Client: A phenylalanine sits among leucines and valines on the helical face of my target, a bacterial MerR family transcriptional regulator. What suits such a site?

The target is: MTMPAKDEPFYQISQVSKLLGITSDRLRTYEEEGLIKPYRARHSKDGKRLFSQEEIEWLEIIRELIKLGVTIPVIRVFLSCKLKSGKAFLRAKDGDILKLIEKLYLHPVYRKLIS

My starting minibinder is: MPPSSSKYKKIKKYVSQLVNIANQFVEQELNDDDDDDDDDDDDDDIVELALLLLEILIHLLKAVKAILNQ

Predicted structure:
Amino acid sequence: MTMPAKDEPFYQISQVSKLLGITSDRLRTYEEEGLIKPYRARHSKDGKRLFSQEEIEWLEIIRELIKLGVTIPVIRVFLSCKLKSGKAFLRAKDGDILKLIEKLYLHPVYRKLIS
Amino acid sequence: MPPSSSKYKKIKKYVSQLVNIANQFVEQELNDDDDDDDDDDDDDDIVELALLLLEILIHLLKAVKAILNQ
Repeated sequence: MTMPAKDEPFYQISQVSKLLGITSDRLRTYEEEGLIKPYRARHSKDGKRLFSQEEIEWLEIIRELIKLGVTIPVIRVFLSCKLKSGKAFLRAKDGDILKLIEKLYLHPVYRKLIS
Repeated sequence: MPPSSSKYKKIKKYVSQLVNIANQFVEQELNDDDDDDDDDDDDDDIVELALLLLEILIHLLKAVKAILNQ
């Protein structure tokens, strides 16, 4: 296999930093905040970080959510829920943003929040 | 024909409202110290709401990007 699987740890932090335009220091901060959990390579005494393609895609989402003003605690909750669901993240069934908005407006927790 | 500024403004306003709601949702869940009670077991409704908010935000991000890139 010449290409890593989407969930296979492969990319080093410097490669991810160049791909996403997120500094390595900021990526380390995201790990400390619990937004990502990269694999630690066995041969590194300091546990060199390896990232999968799925984690790179999640990091792109994190970058955009932060630009919108979503706070770090919210992103942490989103990650926790994503992991709990067990689904590969969001190939959101396109098509039906209106159905999603309708589900939101009818959601019992949401209705408590806006009441 | 450029996108209507009214449509773009409505989408941006809705995104801002959803971000505020997401931040309030998490702030309520984290700041209620007294609320770490018996219903601390994963409420499927809470997880469902969080994923729904995230999914909608991602769809709206794609829509805003498409409008700006035309």

Consultant: That is target F78, which meets the binder's second helix at A50, L53, L54 and L57, while the first helix lies alongside. All structures and outcomes here are computed from models of the interface, not measured.

Client: The first design changes the binder by Y14Q, V19A and V47Q. Originally Y14 touches target I101, V19 meets target L68, G69 and V70, and V47 rests against target C81.

Consultant: It ranks worse than the start, which remains the template, the best design so far. No reliable pose emerges, but shrinking one hydrophobic side chain and making others more polar plausibly loosens the fit.

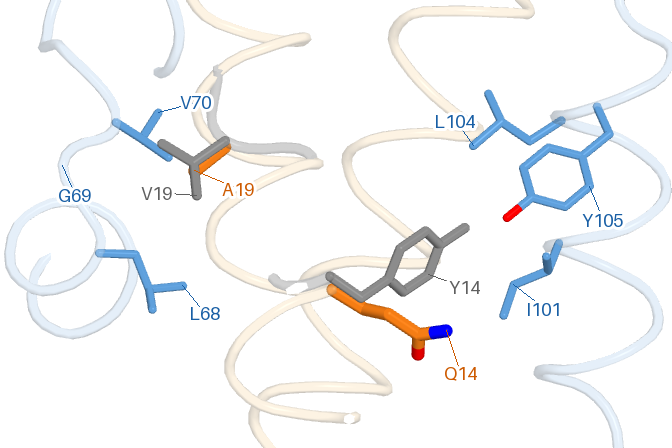
V19A and Y14Q near target L68, V70 and I101, with old side chains gray, new ones orange and target residues blue. Here and below, any dashes link polar atoms that lie close in one sampled model; the description keeps to bonds found in a majority of the models.

Client: What about A50R, L51R and I56V? A50 and L51 share target C81, A50 also meets F78, and I56 nestles among target I97, L100, I101 and L104.

Consultant: Predicted affinity decreases, and the placement is uncertain. Bulky, charged arginines may suit this oily patch poorly, and valine may underfill the space.

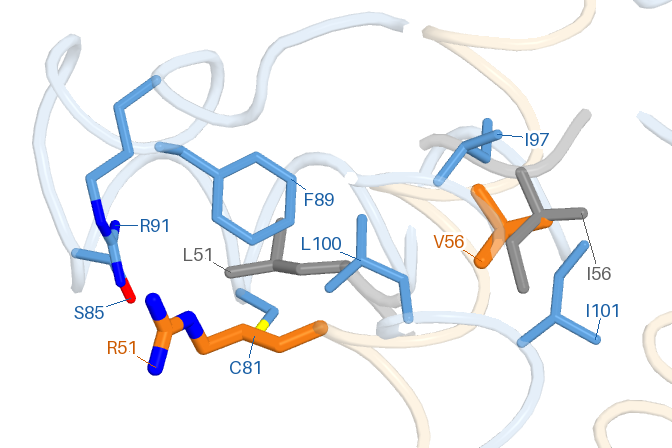
I56V and L51R near target C81, F89, I97 and L100.

Client: Next come E48L and L61Y. E48 hydrogen-bonds to target H107, and L61 lies against target E64 and L68.

Consultant: The pair is expected to hurt. There is no dependable geometry to read, though leucine's side chain cannot keep that hydrogen bond, which may contribute.

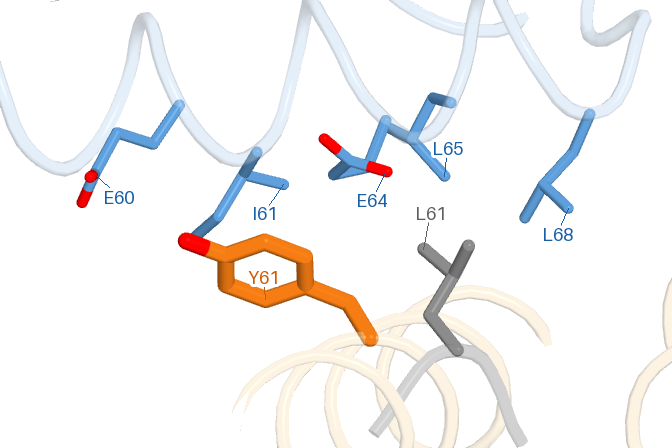
L61Y near target I61, E64, L65 and L68.

Client: And L30I, E48R, I58L and L61V? L30 grazes target P73 and I58 touches target I61 and L90. E48 and L61 have the partners just described.

Consultant: This ranks worse, with no settled pose. Arginine may be a poor partner for target H107, or the reshaped hydrophobic side chains may fit less well.

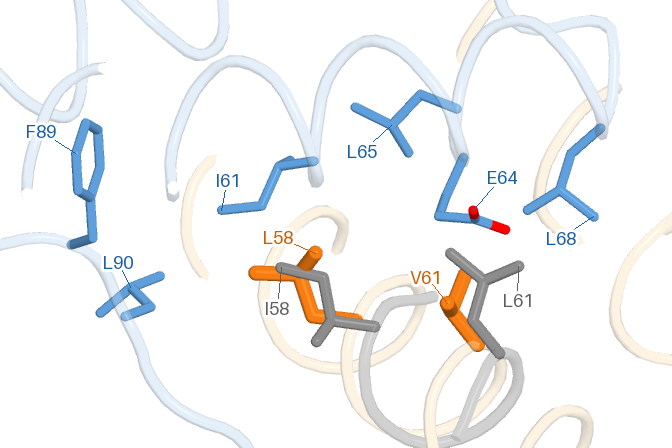
I58L and L61V near target I61, E64, L68 and L90.

Client: How do L51M, L52I and I56L fare? L51 touches target C81, L52 meets target L100 and K103, and I56 occupies the target cluster around I101.

Consultant: Predicted affinity decreases. The model cannot place this binder reliably, but since all these changes stay hydrophobic, shape probably matters too.

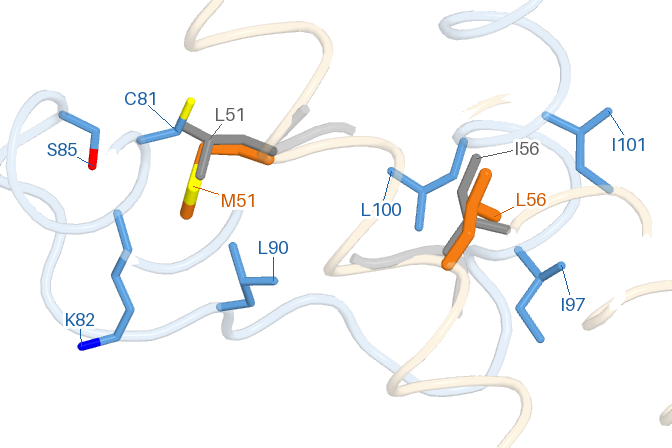
I56L and L51M near target C81, I97, L100 and I101.

Client: Now take D45E, L49F and L51E. D45 has a backbone hydrogen bond with target H107, L49 touches target H107, V109 and Y110, and L51 meets target C81.

Consultant: This design ranks better and becomes the template. F49 keeps the leucine's partners and adds target L104. E45 trades the hydrogen bond for contact with target P108, and E51 just brushes target S85. Elsewhere, binder Q17 gains a hydrogen bond to target Y105, while binder A50 loses target F78. The aromatic ring may fill its space more completely, though its effect is not isolated.

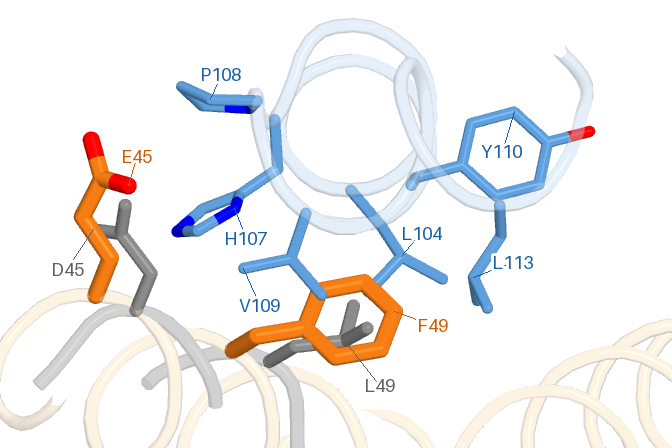
L49F and D45E near target L104, H107, P108 and Y110.

Client: What of I56R, H59Y and L61R? I56 sits in its hydrophobic cluster, H59 touches target A92 and I97, and L61 meets target E64 and L68.

Consultant: They are expected to hurt badly, and no trustworthy pose results. Burying a charge at binder position 56 is my main suspect.

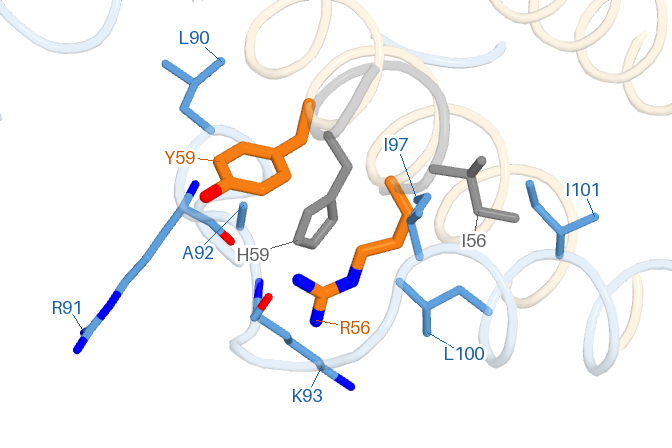
I56R and H59Y, laid onto the earlier design's pose, near target A92, I97, L100 and I101.

Client: Then L18A, Q28E and L52I? L18 skims target L104, Q28 touches target L113, and L52 meets target L100, K103 and L104.

Consultant: Predicted affinity decreases sharply. With the placement unresolved, contacts do not explain so large a drop. Perhaps L18 supports the binder's own fold.

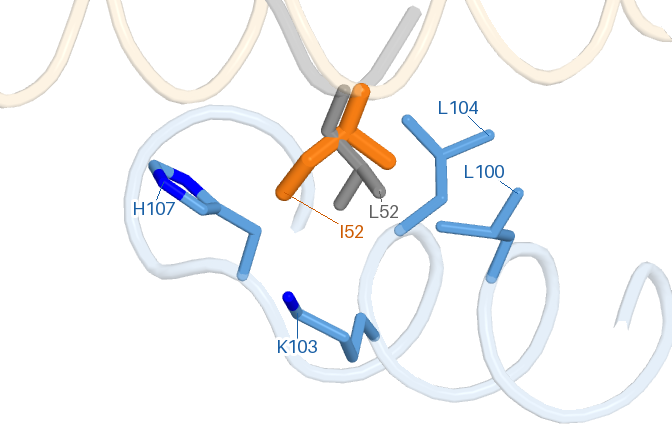
L52I near target L100, K103, L104 and H107.

Client: Consider E48D, L61R and K62R. E48 bonds to target H107, L61 touches target E64 and L68, and K62 only grazes target L90 and R91.

Consultant: Together they are expected to help, and all enter the template. D48 keeps the hydrogen bond, and R62 forms one to the backbone of target A92. R61 retains target L68 and makes a salt bridge with target E64, despite the like charge of nearby target K67. Arginine plausibly suits this spot by offering both a greasy stem and a charged tip. That suggests the earlier loss involving L61R owes more to I56R or H59Y.

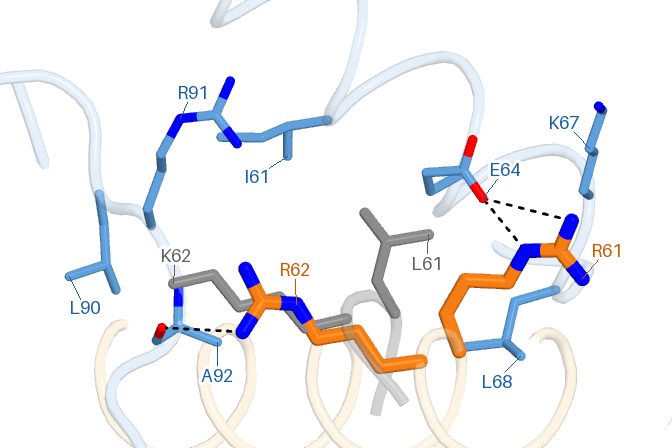
L61R and K62R near target E64, K67, L68 and A92.

Client: What happens with E29I and L57F? E29 has no consistent partner, while L57 touches target L65, L68, V70 and F78.

Consultant: Predicted affinity increases, so both carry forward. F57 keeps the same neighbors, I29 lightly touches target V77, and binder H59 picks up target L100. The larger ring probably fills the pocket more snugly, although E29I may share the credit.

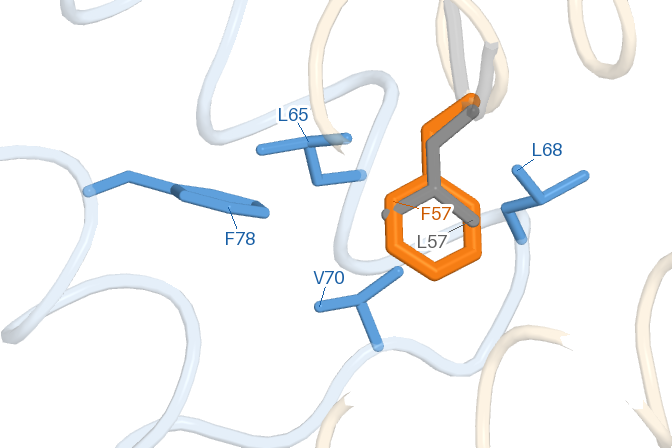
L57F near target L65, L68, V70 and F78.

Client: And V19Q, E45A and D48K? V19 now just brushes target G69, E45 rests on target P108, and D48 bonds to target H107.

Consultant: That design ranks far worse and lacks a credible pose. Removing acidic groups near target H107 may be costly, consistent with the designs containing E48L and E48R, but V19Q could matter too.

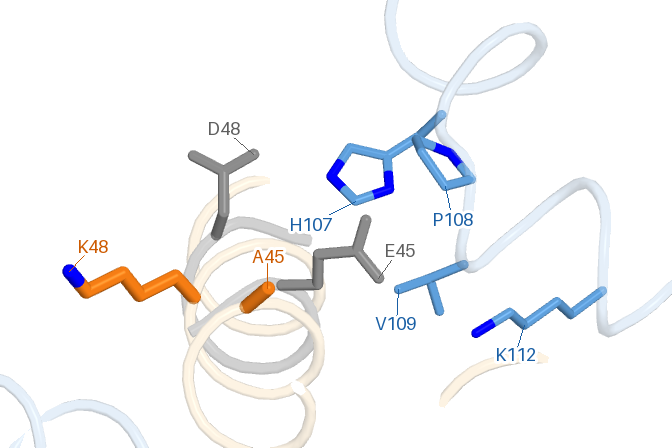
E45A and D48K, laid onto the earlier design's pose, near target H107, P108 and K112.

Client: Next are Y14F, L18M, F49L and L53Y. Y14 touches target L98 and I101. L18 grazes target L104, F49 meets target L104, H107, V109 and Y110, and L53 spans target F78 and L104.

Consultant: Predicted affinity decreases greatly, leaving the new contacts unknown. Position 49 loses its ring, while tyrosine at 53 may force bulk and a hydroxyl into a tight, nonpolar space.

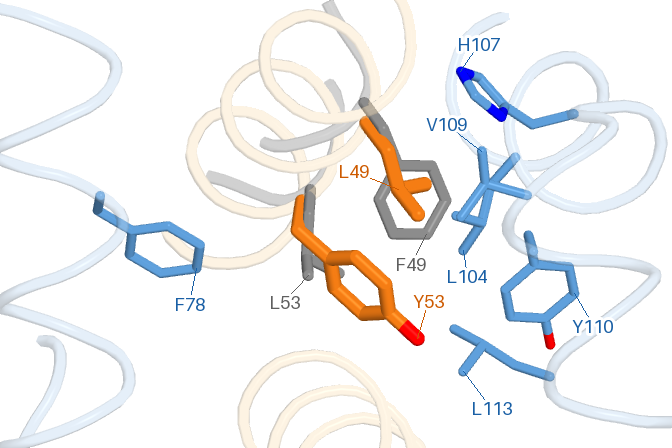
F49L and L53Y near target F78, L104, H107 and Y110.

Client: How about D48Y, L53T and L54N? D48 bonds to target H107, L53 spans target F78 and L104, and L54 touches target L65, F78 and F89.

Consultant: These are expected to hurt severely. No firm pose is available, but smaller polar side chains probably cover target F78 poorly, and the acid at 48 is gone as well.

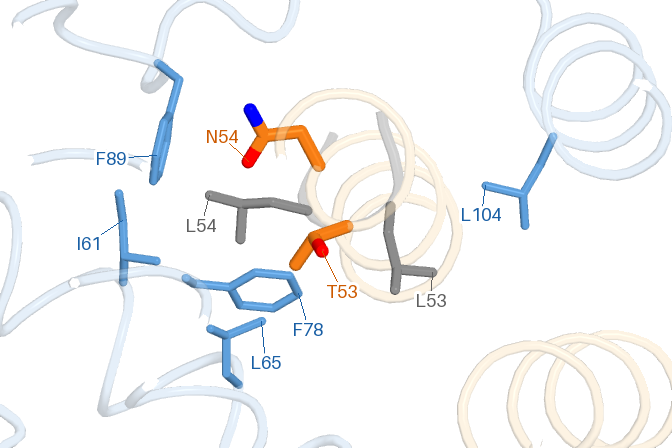
L54N and L53T, laid onto the earlier design's pose, near target L65, F78, F89 and L104.

Client: What do L53Q and R61L do? L53 has those same partners, and R61 holds the salt bridge to target E64.

Consultant: The design ranks worse. Q53 keeps target F78 but loses L104, and L61 touches target I61 and E64 without a salt bridge. Either loss could account for the result, despite some new contacts from the first helix.

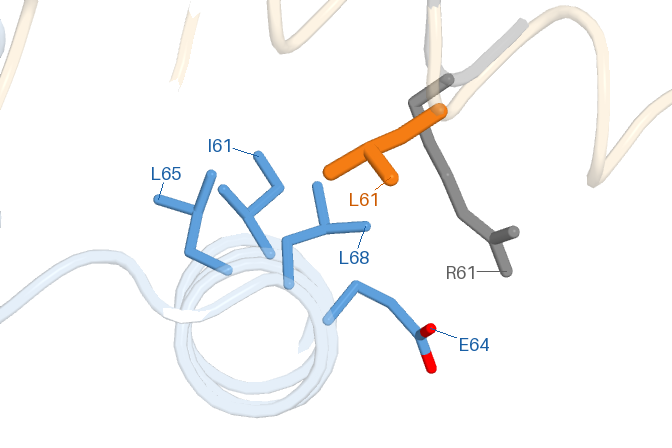
R61L, with the old binder laid onto the new pose, near target I61, E64 and L68.

Client: Now Q24N, E45Y and A50M. Q24 skims target L113, E45 meets target P108, and A50 touches target F78 and C81.

Consultant: Predicted affinity decreases. M50 adds target V77, but N24 has no steady partner, Y45 only brushes target H107 and V109, and binder Q17 loses its bond to target Y105. Extra bulk at 50 may shift the helices, so reaching a new residue need not mean a better fit.

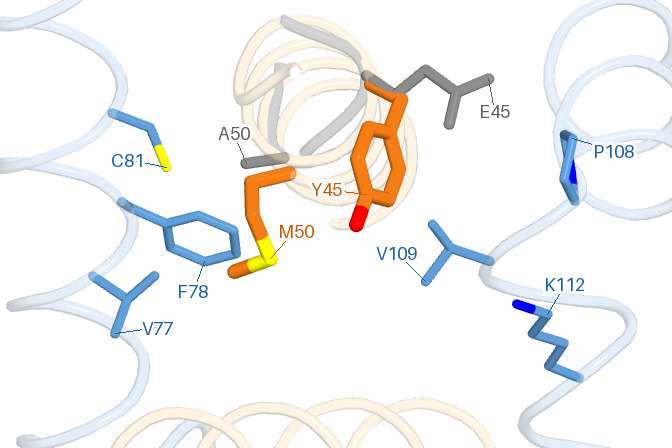
A50M and E45Y near target V77, F78, C81 and P108.

Client: And Q28E, L30V, L52I and E55G? Q28 touches target L113, L30 has no steady partner, L52 meets target L100, K103 and L104, and E55 lies against target L100.

Consultant: This ranks better and becomes the template. E28 keeps target L113, V30 reaches target V77, I52 retains target K103 and L104, and G55 makes only glancing contact. Binder I29 gains target K112 and L113, and binder V47 gains target F89, while binder Y14 and Q17 lose contacts. Removing the side chain at 55 may let the binder settle differently. Q28E and L52I are evidently tolerated here, which points toward L18A in their earlier design, although the template differs.

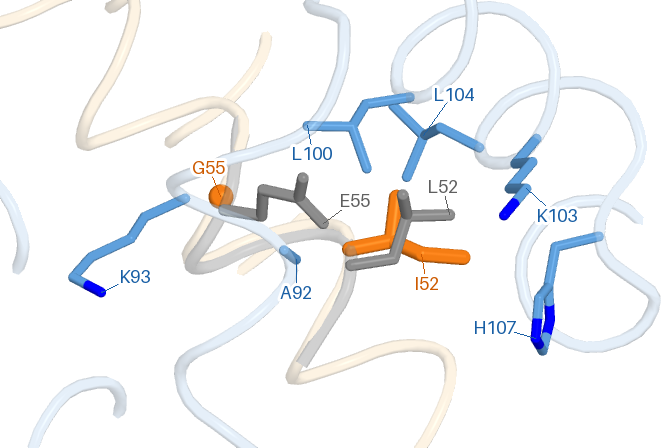
L52I and E55G near target A92, L100, K103 and L104.

Client: Which design is best overall?

Consultant: That one, which ranks far better than the start and has a confidently predicted interface. It carries Q28E, E29I, L30V, D45E, E48D, L49F, L51E, L52I, E55G, L57F, L61R and K62R.

Its sequence is: MPPSSSKYKKIKKYVSQLVNIANQFVEEIVNDDDDDDDDDDDDDEIVDFAEILLGIFIHLRRAVKAILNQ

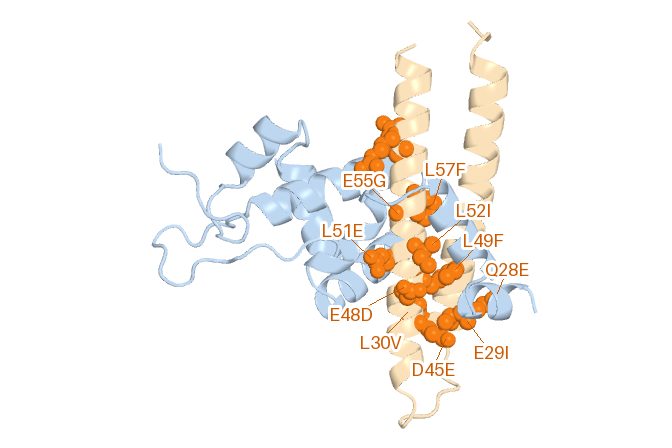
The whole final complex, with the target pale blue, the binder pale orange and side chains that differ from the start as orange spheres.

Client: So what does this target want from a binder?

Consultant: The predictions favor a hydrophobic face on the second helix: binder L53, L54 and a small A50 around target F78, I56 in the cluster around target I101, and phenylalanines at 49 and 57. On the first helix, V26, I29 and V30 extend the nonpolar cover.

Around that core, they favor matched polar groups: an acid at binder 48 for target H107, arginine at 61 for target E64, and arginine at 62 for the target backbone near K93. They disfavor polar or charged replacements at binder 53, 54 and 56, bulk at 50, and losing the acid at 48. Because every design combines changes, each preference remains an inference.